Fitting a Minibinder to an Exposed Strand Edge

A β-strand at the edge of a sheet poses two chemical problems at once. Its backbone offers hydrogen bonds only to a partner held in the right register, while the nonpolar side chains around it must be covered without pushing that partner out of line. Such a site was presented by the target here, a histidine kinase dimerization/phospho-acceptor domain-containing protein from Enterobacteriaceae. All structures and outcomes below were predicted by computer, and none was measured.

The target sequence was: DVTTMNPAAEVITGYQRHELAGQPYSMLFDNTQFYSPVLDTLEHGTEHVALEISFPGRDRTIELSVTTSRIHNTHGEMIGALVIFSDLTARKETQRRMAQAERLATLGELMAGVAHEVRNPLTATRGYVQILRQQTSDPIHQEYLSVVLKEIDSINKVIQQLLEFSRPRHSQWQQ

The 64-residue starting binder was: QEFRFILPYDYRRLTRQVRRIIRRLGNRENTYVVVFLIGPDDEPGYDFPVVFFDVRDLEREEER

A model of the two together, with the target as the first chain:
């Protein structure tokens, strides 16, 4: 059972001391990941160093680095296990955000290249369609060419929106 | 209230052991210590006293 809990434990677990009095400590320590390394140390004397586990907290899963060691008395007899753990949630979230930003930046570079390569033939196509529109007097052909110009302009707008969306933070040139 | 503060007989040995481990791991932020003691209870291996400490609390205690 839970026998002692200080203020730091309340912050980490999300439980207050009075909520846990007399409760099985499985309420705090899911018997899957956090408690199993402790049992392994107690039963087999195995040390774990910086073992990363996911601990199911009250409100959310907490990423922990867990180190376990045996505790001996002055006569060399084992009297318990020492568990040292660190909350890694902020570090892992930062790493995840950095990986996502890198993927988005890579995608942005590829999209910029594709957009420029598509814009070039569209510009040439637009030019020839404009020339044809200027040279024809047939009202039906003028309407067709005007529709084509509108569609070319729509494609250019999509490309511009893609470039603006995929662009990372603006260049630091003017800071 | 069922909560009690339970520490090993040799608190100073525990503190030194914790300090040695923290040195090997580096001085990590948000690091905490839990101590599980083998107690004289009815169900060996399953009902351990649990004690939580902030690592900095152990360091301050040793200064006294």
């Amino acid at each position: 059972d839970v026998t002692t809990m200080n203020p730091a434990a309340e912050v980490i677990t999300g439980y207050q001391r009075h909520e846990l009095a007399g409760q099985p400590y499985s309420m705090l320590f899911d018997n899957t990941q956090f408690y199993s390394p402790v049992l392994d140390t107690l039963e087999h004397g195995t040390e774990h160093v910086a073992l990363e586990i996911s601990f199911p907290g009250r409100d959310r899963t907490i990423e922990l680095s867990v180190t376990t060691s045996r505790i001996h008395n002055t006569h060399g007899e084992m009297i318990g296990a020492l568990v040292i753990f660190s909350d890694l949630t902020a570090r892992k979230e930062t790493q995840r955000r950095m990986a996502q930003a890198e993927r988005l930046a890579t995608l942005g570079e590829l999209m910029a290249g594709v957009a420029h390569e598509v814009r070039n033939p569209l510009t040439a196509t637009r030019g020839y369609v404009q020339i044809l529109r200027q040279q024809t007097s047939d009202p039906i052909h003028q309407e067709y060419l005007s529709v084509v110009l509108k569609e070319i302009d729509s494609i250019n707008k999509v490309i511009q929106q893609l470039l603006e969306f995929s662009r990372p933070r603006h260049s630091q040139w003017q800071q | 209230q069922e909560f009690r503060f339970i520490l090993p007989y040799d608190y100073r040995r525990l503190t030194r052991q914790v300090r040695r481990i923290i040195r090997r791991l580096g001085n990590r932020e948000n690091t905490y210590v839990v101590v599980f003691l083998i107690g004289p209870d009815d169900e060996p291996g399953y009902d351990f006293p649990v004690v939580f400490f902030d690592v900095r609390d152990l360091e301050r205690e040793e200064e006294r």

In the starting model, the binder's first strand and its flanking loops, from Asn30 to Ile38, paired with the target backbone from Ile79 to Asp87. The binder's helix lay over target Leu82 and Ile84, and its second strand ran beside target Thr4 and Asn6. Each round edited the template, meaning the best binder so far, and was judged against it.

Round 1 applied Tyr32Val to the template and was predicted to disfavor binding. On the binder's first strand, Tyr32 had lain against target Ala8, Ile12 and Phe85 while hydrogen bonding to the Phe85 backbone. The variant could not be placed reliably on the target. Valine suits a strand, but it probably lacked the reach and broad face of the aromatic ring.

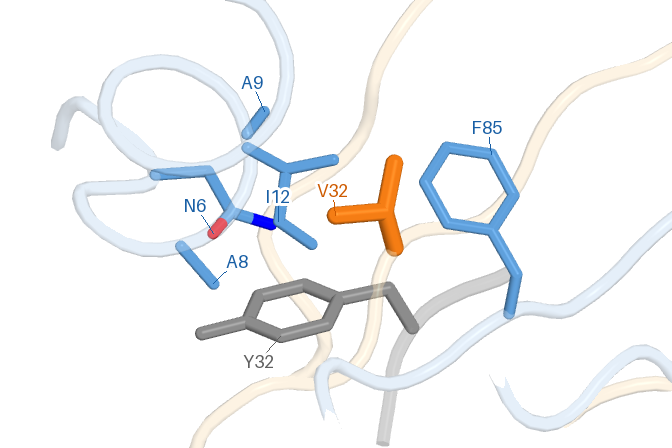
Tyr32Val is shown near target Ala8, Ile12 and Phe85, with the old side chain gray, the new one orange and target residues blue. These views use one predicted model apiece and draw its polar contacts as dashes; the description keeps to bonds found in a majority of the models.

In round 2, Glu2Trp produced modelled binding equivalent to the template's. Neither side chain at this N-terminal loop position kept a lasting contact, so the large indole had nothing to cover. Binder Phe5 left target Thr4, and the backbone of binder Phe52 lost its hydrogen bond to target Asn6, at no evident cost.

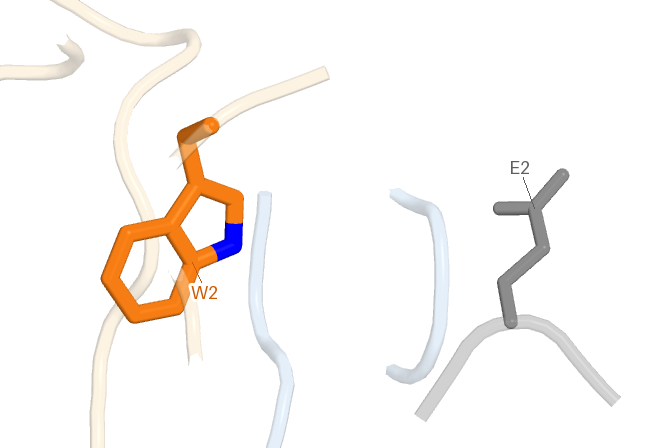
Glu2Trp is shown with the old binder laid onto the new pose and no target residue close enough to draw.

Round 3 introduced Phe53Val + Asp54Glu, and the predicted interaction suffered. Both residues sat on the binder's second strand, where Phe53 had grazed target Asn6 and Asp54 had grazed Asn6 and Ala8. No dependable model of the complex emerged. Such faint contacts did not explain the loss, and neither edit could be blamed separately.

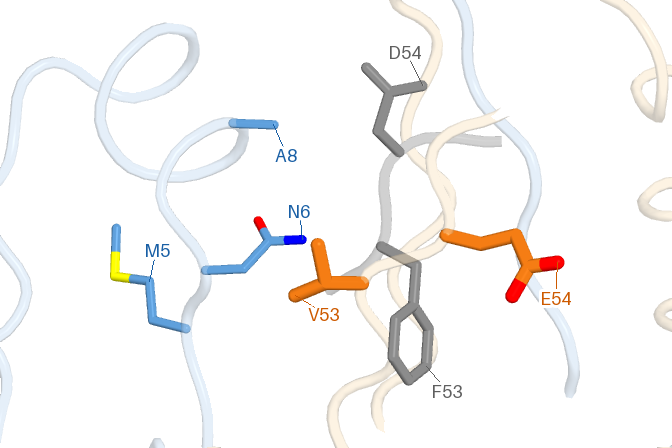
Phe53Val + Asp54Glu is shown on the earlier pose, near target Met5, Asn6 and Ala8.

The Phe5Met variant of round 4 seemed, in the model, to bind about as strongly as the template. The ring in the binder's N-terminal loop had rested on target Thr4, whereas the flexible methionine found no settled partner. The hydrogen bond from binder Phe52 to target Asn6 also lapsed, suggesting that both contacts were dispensable.

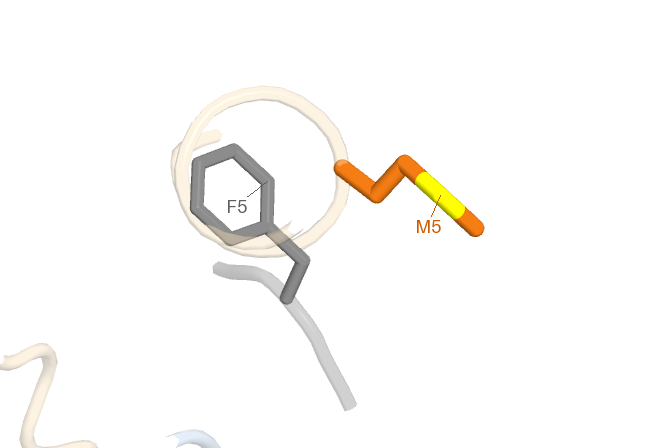
Phe5Met is shown with the old binder laid onto the new pose and no target residue within drawing distance.

With Phe3Ile in place in round 5, computed binding was about the same as for the template. This binder loop position made no persistent contact with either an aromatic or a branched side chain, so the change of shape had little to act on.

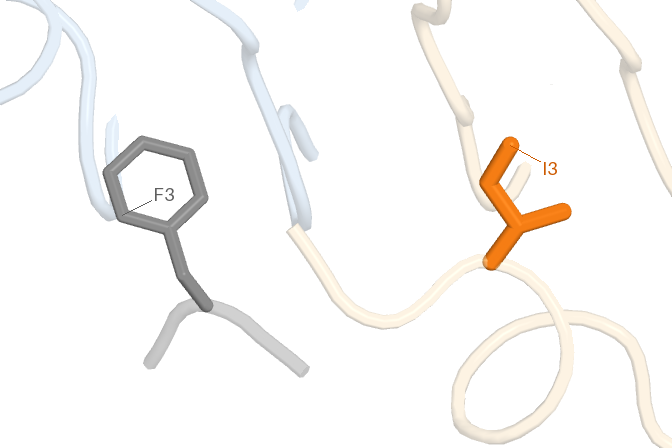
Phe3Ile is shown with the old binder laid onto the new pose and no target residue near enough to appear.

Leu37Ile, applied in round 6, was predicted to be binding-neutral. Although the position belonged to the binder's pairing strand, both isomers only brushed target Ile79 and Gly80. Moving the branch point therefore changed little, and binder Phe5 again left target Thr4 without apparent penalty.

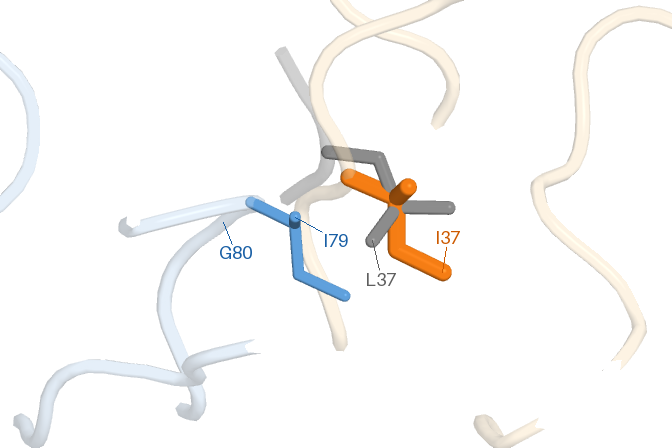
Leu37Ile is shown beside target Ile79 and Gly80.

In round 7, Ile21Val produced looser predicted binding than the template. From the binder's helix, Ile21 had reached target Thr67 and Ile84, and the variant had no trustworthy bound arrangement. Valine is one carbon shorter and less inclined to form helices, and either property could have unsettled the helix on the target's sheet.

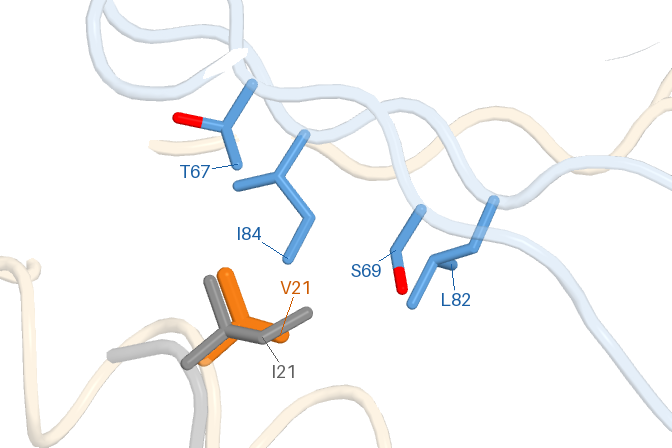
Ile21Val is shown with target Thr67, Ser69, Leu82 and Ile84.

Round 8 combined Arg13Thr + Ile21Val, and the modelled interaction suffered. Binder Arg13, earlier in the same helix, had leaned on target Thr74, while Ile21 had covered target Thr67 and Ile84. Again the complex could not be modelled with confidence. Since Ile21Val alone had done the same, the effect of the threonine remained unknown.

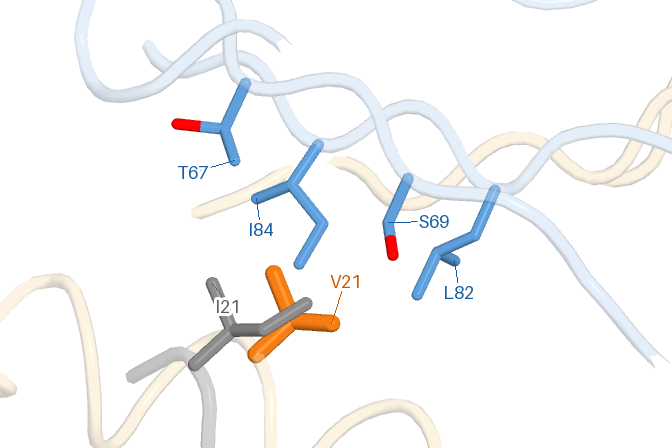
The Ile21Val edit of the pair is shown with target Thr67, Ser69, Leu82 and Ile84.

The Phe52Val variant of round 9 appeared, by prediction, to bind more strongly than the template. On the binder's second strand, Phe52 had pressed against target Ala9, Phe29 and Phe85, with a backbone hydrogen bond to Asn6. Valine kept only the Phe29 contact, and the binder shifted. Binder Tyr32 traded target Ala8 and Ile12 for Tyr25, and binder Val34 reached target Phe29. The bulky ring may have been holding the binder away from a better seat. This variant became the template.

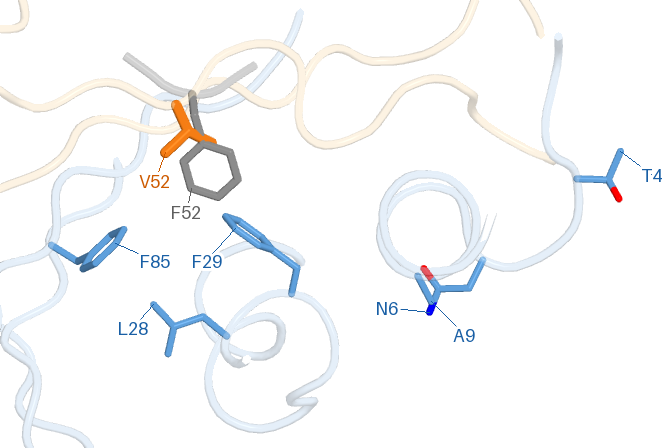
Phe52Val is shown among target Asn6, Ala9, Phe29 and Phe85.

With Val34Ala in place in round 10, predicted binding was stronger than for the template. Val34, midway along the binder's pairing strand, had touched target Phe29 and Phe85. Alanine gave up those contacts but preserved the backbone pairing with target Val83. The binder moved again, and its Tyr46 gained a contact with target Leu42. A lone methyl group plausibly let the paired strands settle more comfortably, and the edit was carried forward.

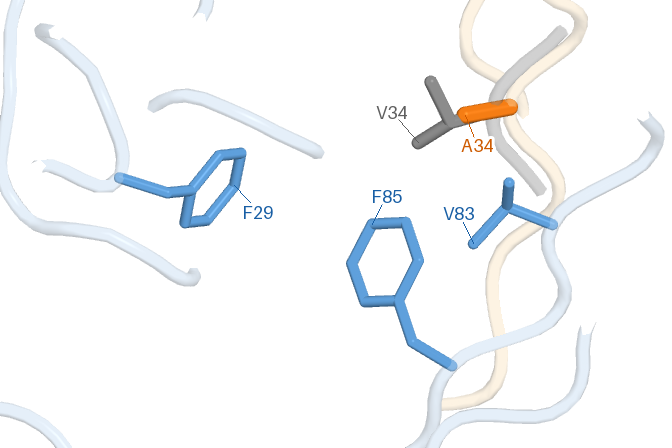
Val34Ala is shown with target Phe29, Val83 and Phe85.

Applied in round 11, Tyr46Arg + Asp54Pro was computed to favor binding. In the binder loop between the strands, Tyr46 had lain on target Leu39 and Leu42. Arginine instead formed a salt bridge with target Glu43, and its backbone hydrogen bonded to target Tyr35. Position 54, on the second strand, had no regular contact before or after. As the binder repositioned, its Val35 met target Ile71 and its Arg13 stopped resting on target Thr74.

Pairing a long cation with an acidic helix residue was a reasonable explanation, but proline restricts the backbone and might also have contributed. The edits were not separated, and both entered the template.

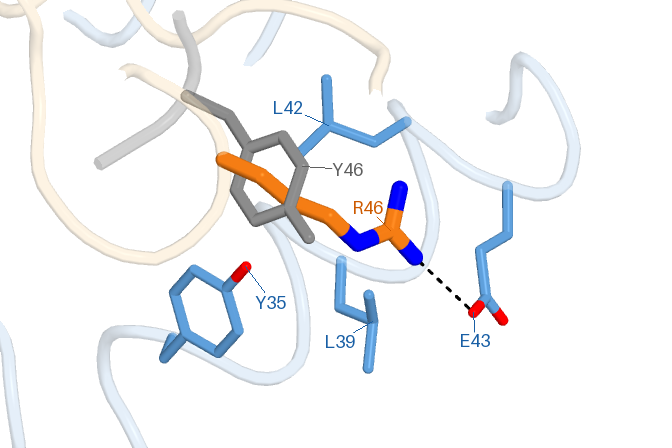
The Tyr46Arg edit of the pair is shown with target Tyr35, Leu39, Leu42 and Glu43.

In round 12, Phe36Ala produced much looser predicted binding than the template. From the binder's pairing strand, Phe36 had filled a nonpolar pocket lined by target Tyr35, Val38, Leu42 and Val83. Alanine retained only the backbone pairing with target Ala81. The binder shifted, taking its Pro49 and Val52 off target Phe29. Binder Phe48 reached target Leu42 and binder Tyr32 returned to target Ala8 and Ile12, but these contacts apparently could not replace the ring.

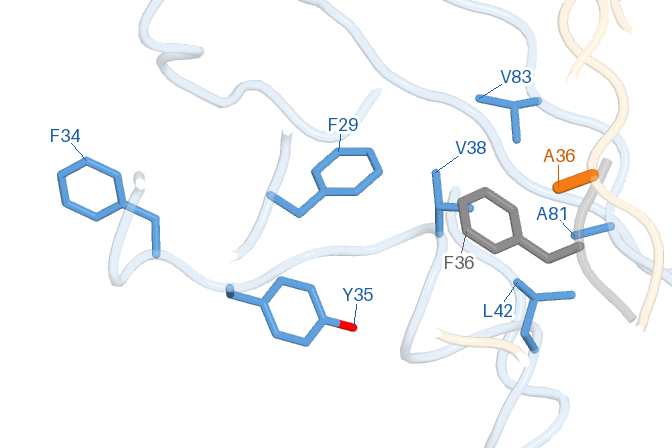
Phe36Ala is shown with target Tyr35, Val38, Leu42, Ala81 and Val83.

Round 13 tried Ile21Val on the current template, and the predicted interaction suffered greatly. Valine still touched target Ile84, as isoleucine had, but the pose changed and binder Leu14, farther along the helix, lost target Leu82. This suggested that isoleucine helped seat the whole helix. Keeping the same neighbor did not make the shorter side chain an adequate substitute.

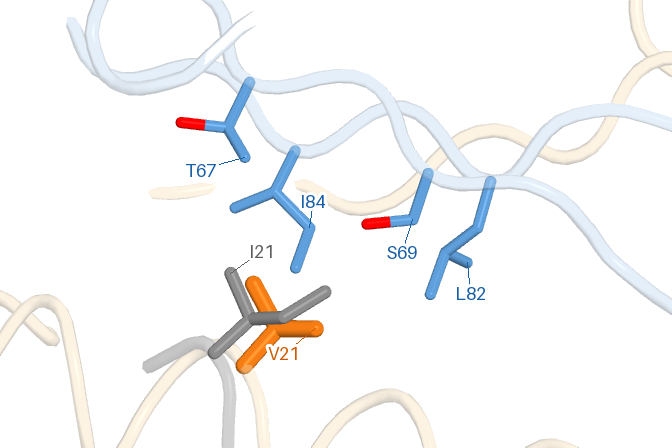
Ile21Val is shown in this template with target Thr67, Ser69, Leu82 and Ile84.

The Tyr9Phe variant of round 14 seemed to bind about as strongly as the template in the prediction. Near the start of the binder's helix, tyrosine had skimmed target Thr74, while phenylalanine skimmed Ile71 and Ile79. The hydroxyl evidently mattered little. New contacts from binder Tyr32 to target Tyr25 and binder Phe48 to target Leu20 brought no clear gain, and the template was kept.

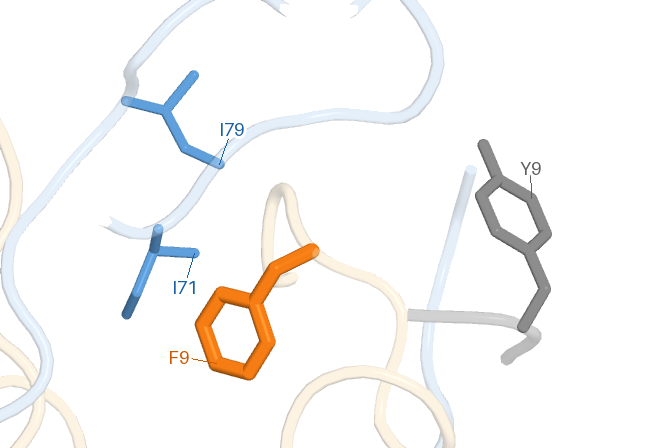
Tyr9Phe is shown near target Ile71 and Ile79, with the old binder laid onto the new pose.

With Phe36Ala + Phe48Ala in place in round 15, computed binding was far weaker than for the template. The pocket around target Val38 and Leu42 again lost its ring. Binder Phe48, in the loop, had lain against target Tyr15 and Phe29, whereas alanine touched Tyr25 and paired with the Asp1 backbone. The binder moved, and its Arg46 lost the salt bridge to target Glu43. Because Phe36Ala alone had been so costly, the worth of Phe48 could not be judged.

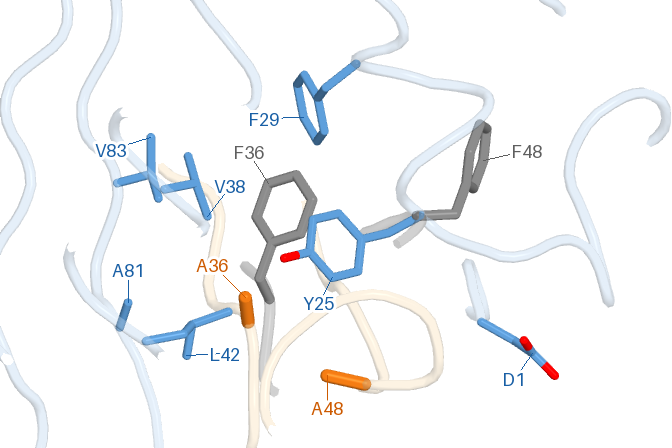
Phe36Ala + Phe48Ala is shown with target Asp1, Tyr25, Phe29, Val38, Leu42 and Val83.

Ala34Trp, applied in round 16, was predicted to disfavor binding strongly. The indole kept the strand's backbone pairing with target Val83 and added packing against target Leu28, Val83 and Phe85. However, the binder was displaced: its Val35 left target Ile71, and its Phe36 and Arg46 both lost target Tyr35. Alanine had now outperformed both valine and tryptophan, implying that bulk here gained local contacts at the expense of the overall fit.

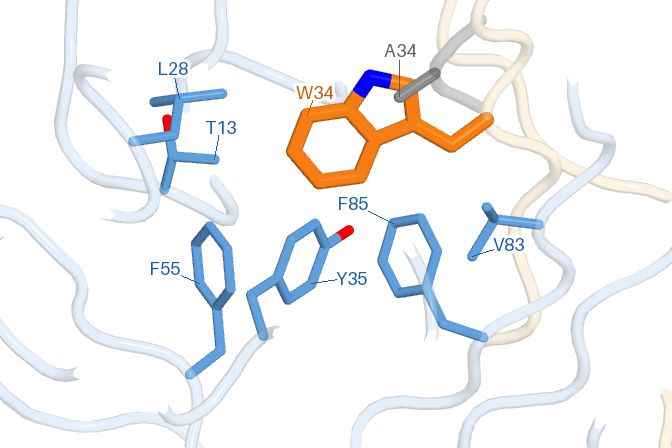
Ala34Trp is shown with target Leu28, Tyr35, Val83 and Phe85.

In round 17, Asp10Glu produced far looser modelled binding than the template. Aspartate, early in the binder's helix, had made no sustained contact, and the longer glutamate only grazed target Asn73 and Thr74. Yet the binder shifted, its Val35 left target Ile71, and its Arg46 lost both target Tyr35 and Glu43. The local contacts did not explain why one added methylene had such distant effects.

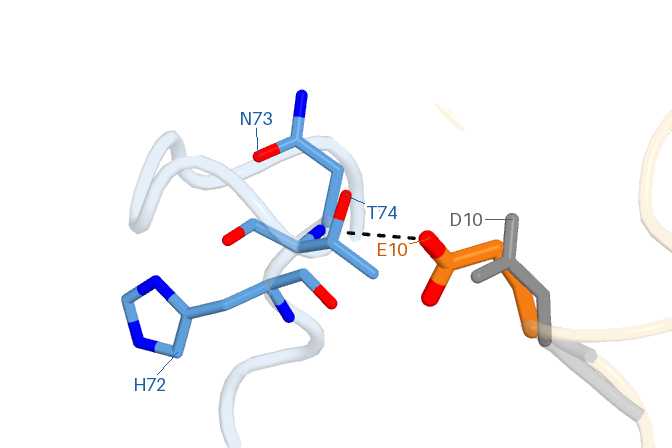
Asp10Glu is shown near target His72, Asn73 and Thr74, with the old binder laid onto the new pose.

Round 18 introduced Arg4Trp, and the predicted interaction was essentially unaffected. Neither residue engaged the target consistently from the binder's N-terminal loop. Binder Tyr9 gained a contact with target Ile71, but with no clear benefit, so the template stayed.

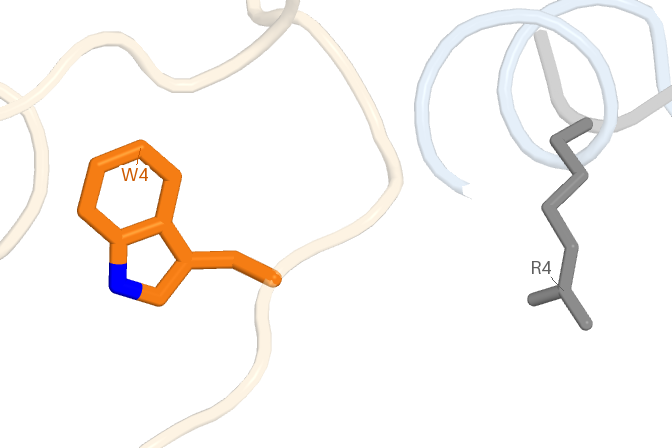
Arg4Trp is shown with the old binder laid onto the new pose and no target residue close enough to draw.

The best design was therefore that of round 11, carrying Val34Ala + Tyr46Arg + Phe52Val + Asp54Pro. Its interface was modelled with confidence, and it was predicted to bind far better than the starting binder.

Its sequence was: QEFRFILPYDYRRLTRQVRRIIRRLGNRENTYVAVFLIGPDDEPGRDFPVVVFPVRDLEREEER

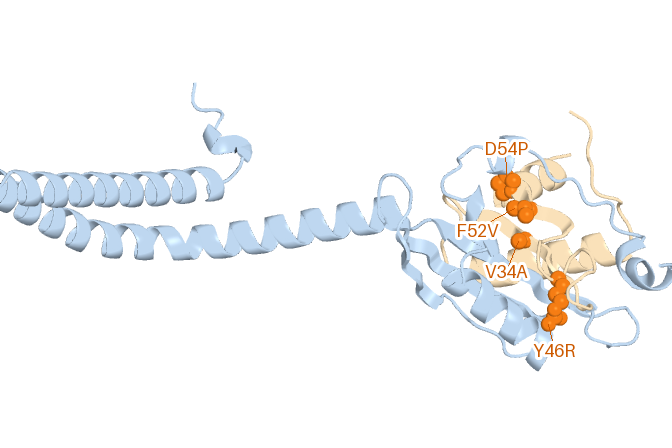
The final complex is shown with the target pale blue, the binder pale orange and the side chains that differ from the start as orange spheres.

For this target, the predictions favored a binder whose backbone paired with target Ile79, Ala81, Val83, Phe85 and Asp87, with side chains sized to their places. Binder position 36 called for a large nonpolar group such as phenylalanine in the pocket by target Tyr35, Val38 and Leu42. Position 32 preferred tyrosine to valine against target Phe85, while position 34 between them did best with alanine. On the helix, isoleucine was favored at 21 over target Ile84, alongside Leu14 and Val18 on target Leu82 and the hydrogen bonds of Gln17 to target Ser69 and Arg70. Valine at binder position 52 suited target Phe29, and arginine at 46 complemented target Glu43, though it was tested only together with Pro54.

The predictions argued against bulk at binder positions 34 and 52, smaller side chains at 21, 32 and 36, glutamate at 10, and the Phe53Val + Asp54Glu pair, while edits at positions 2 to 5 offered little. Overall, they favored filling the pocket beside the target's helix and leaving room for the paired strands to settle.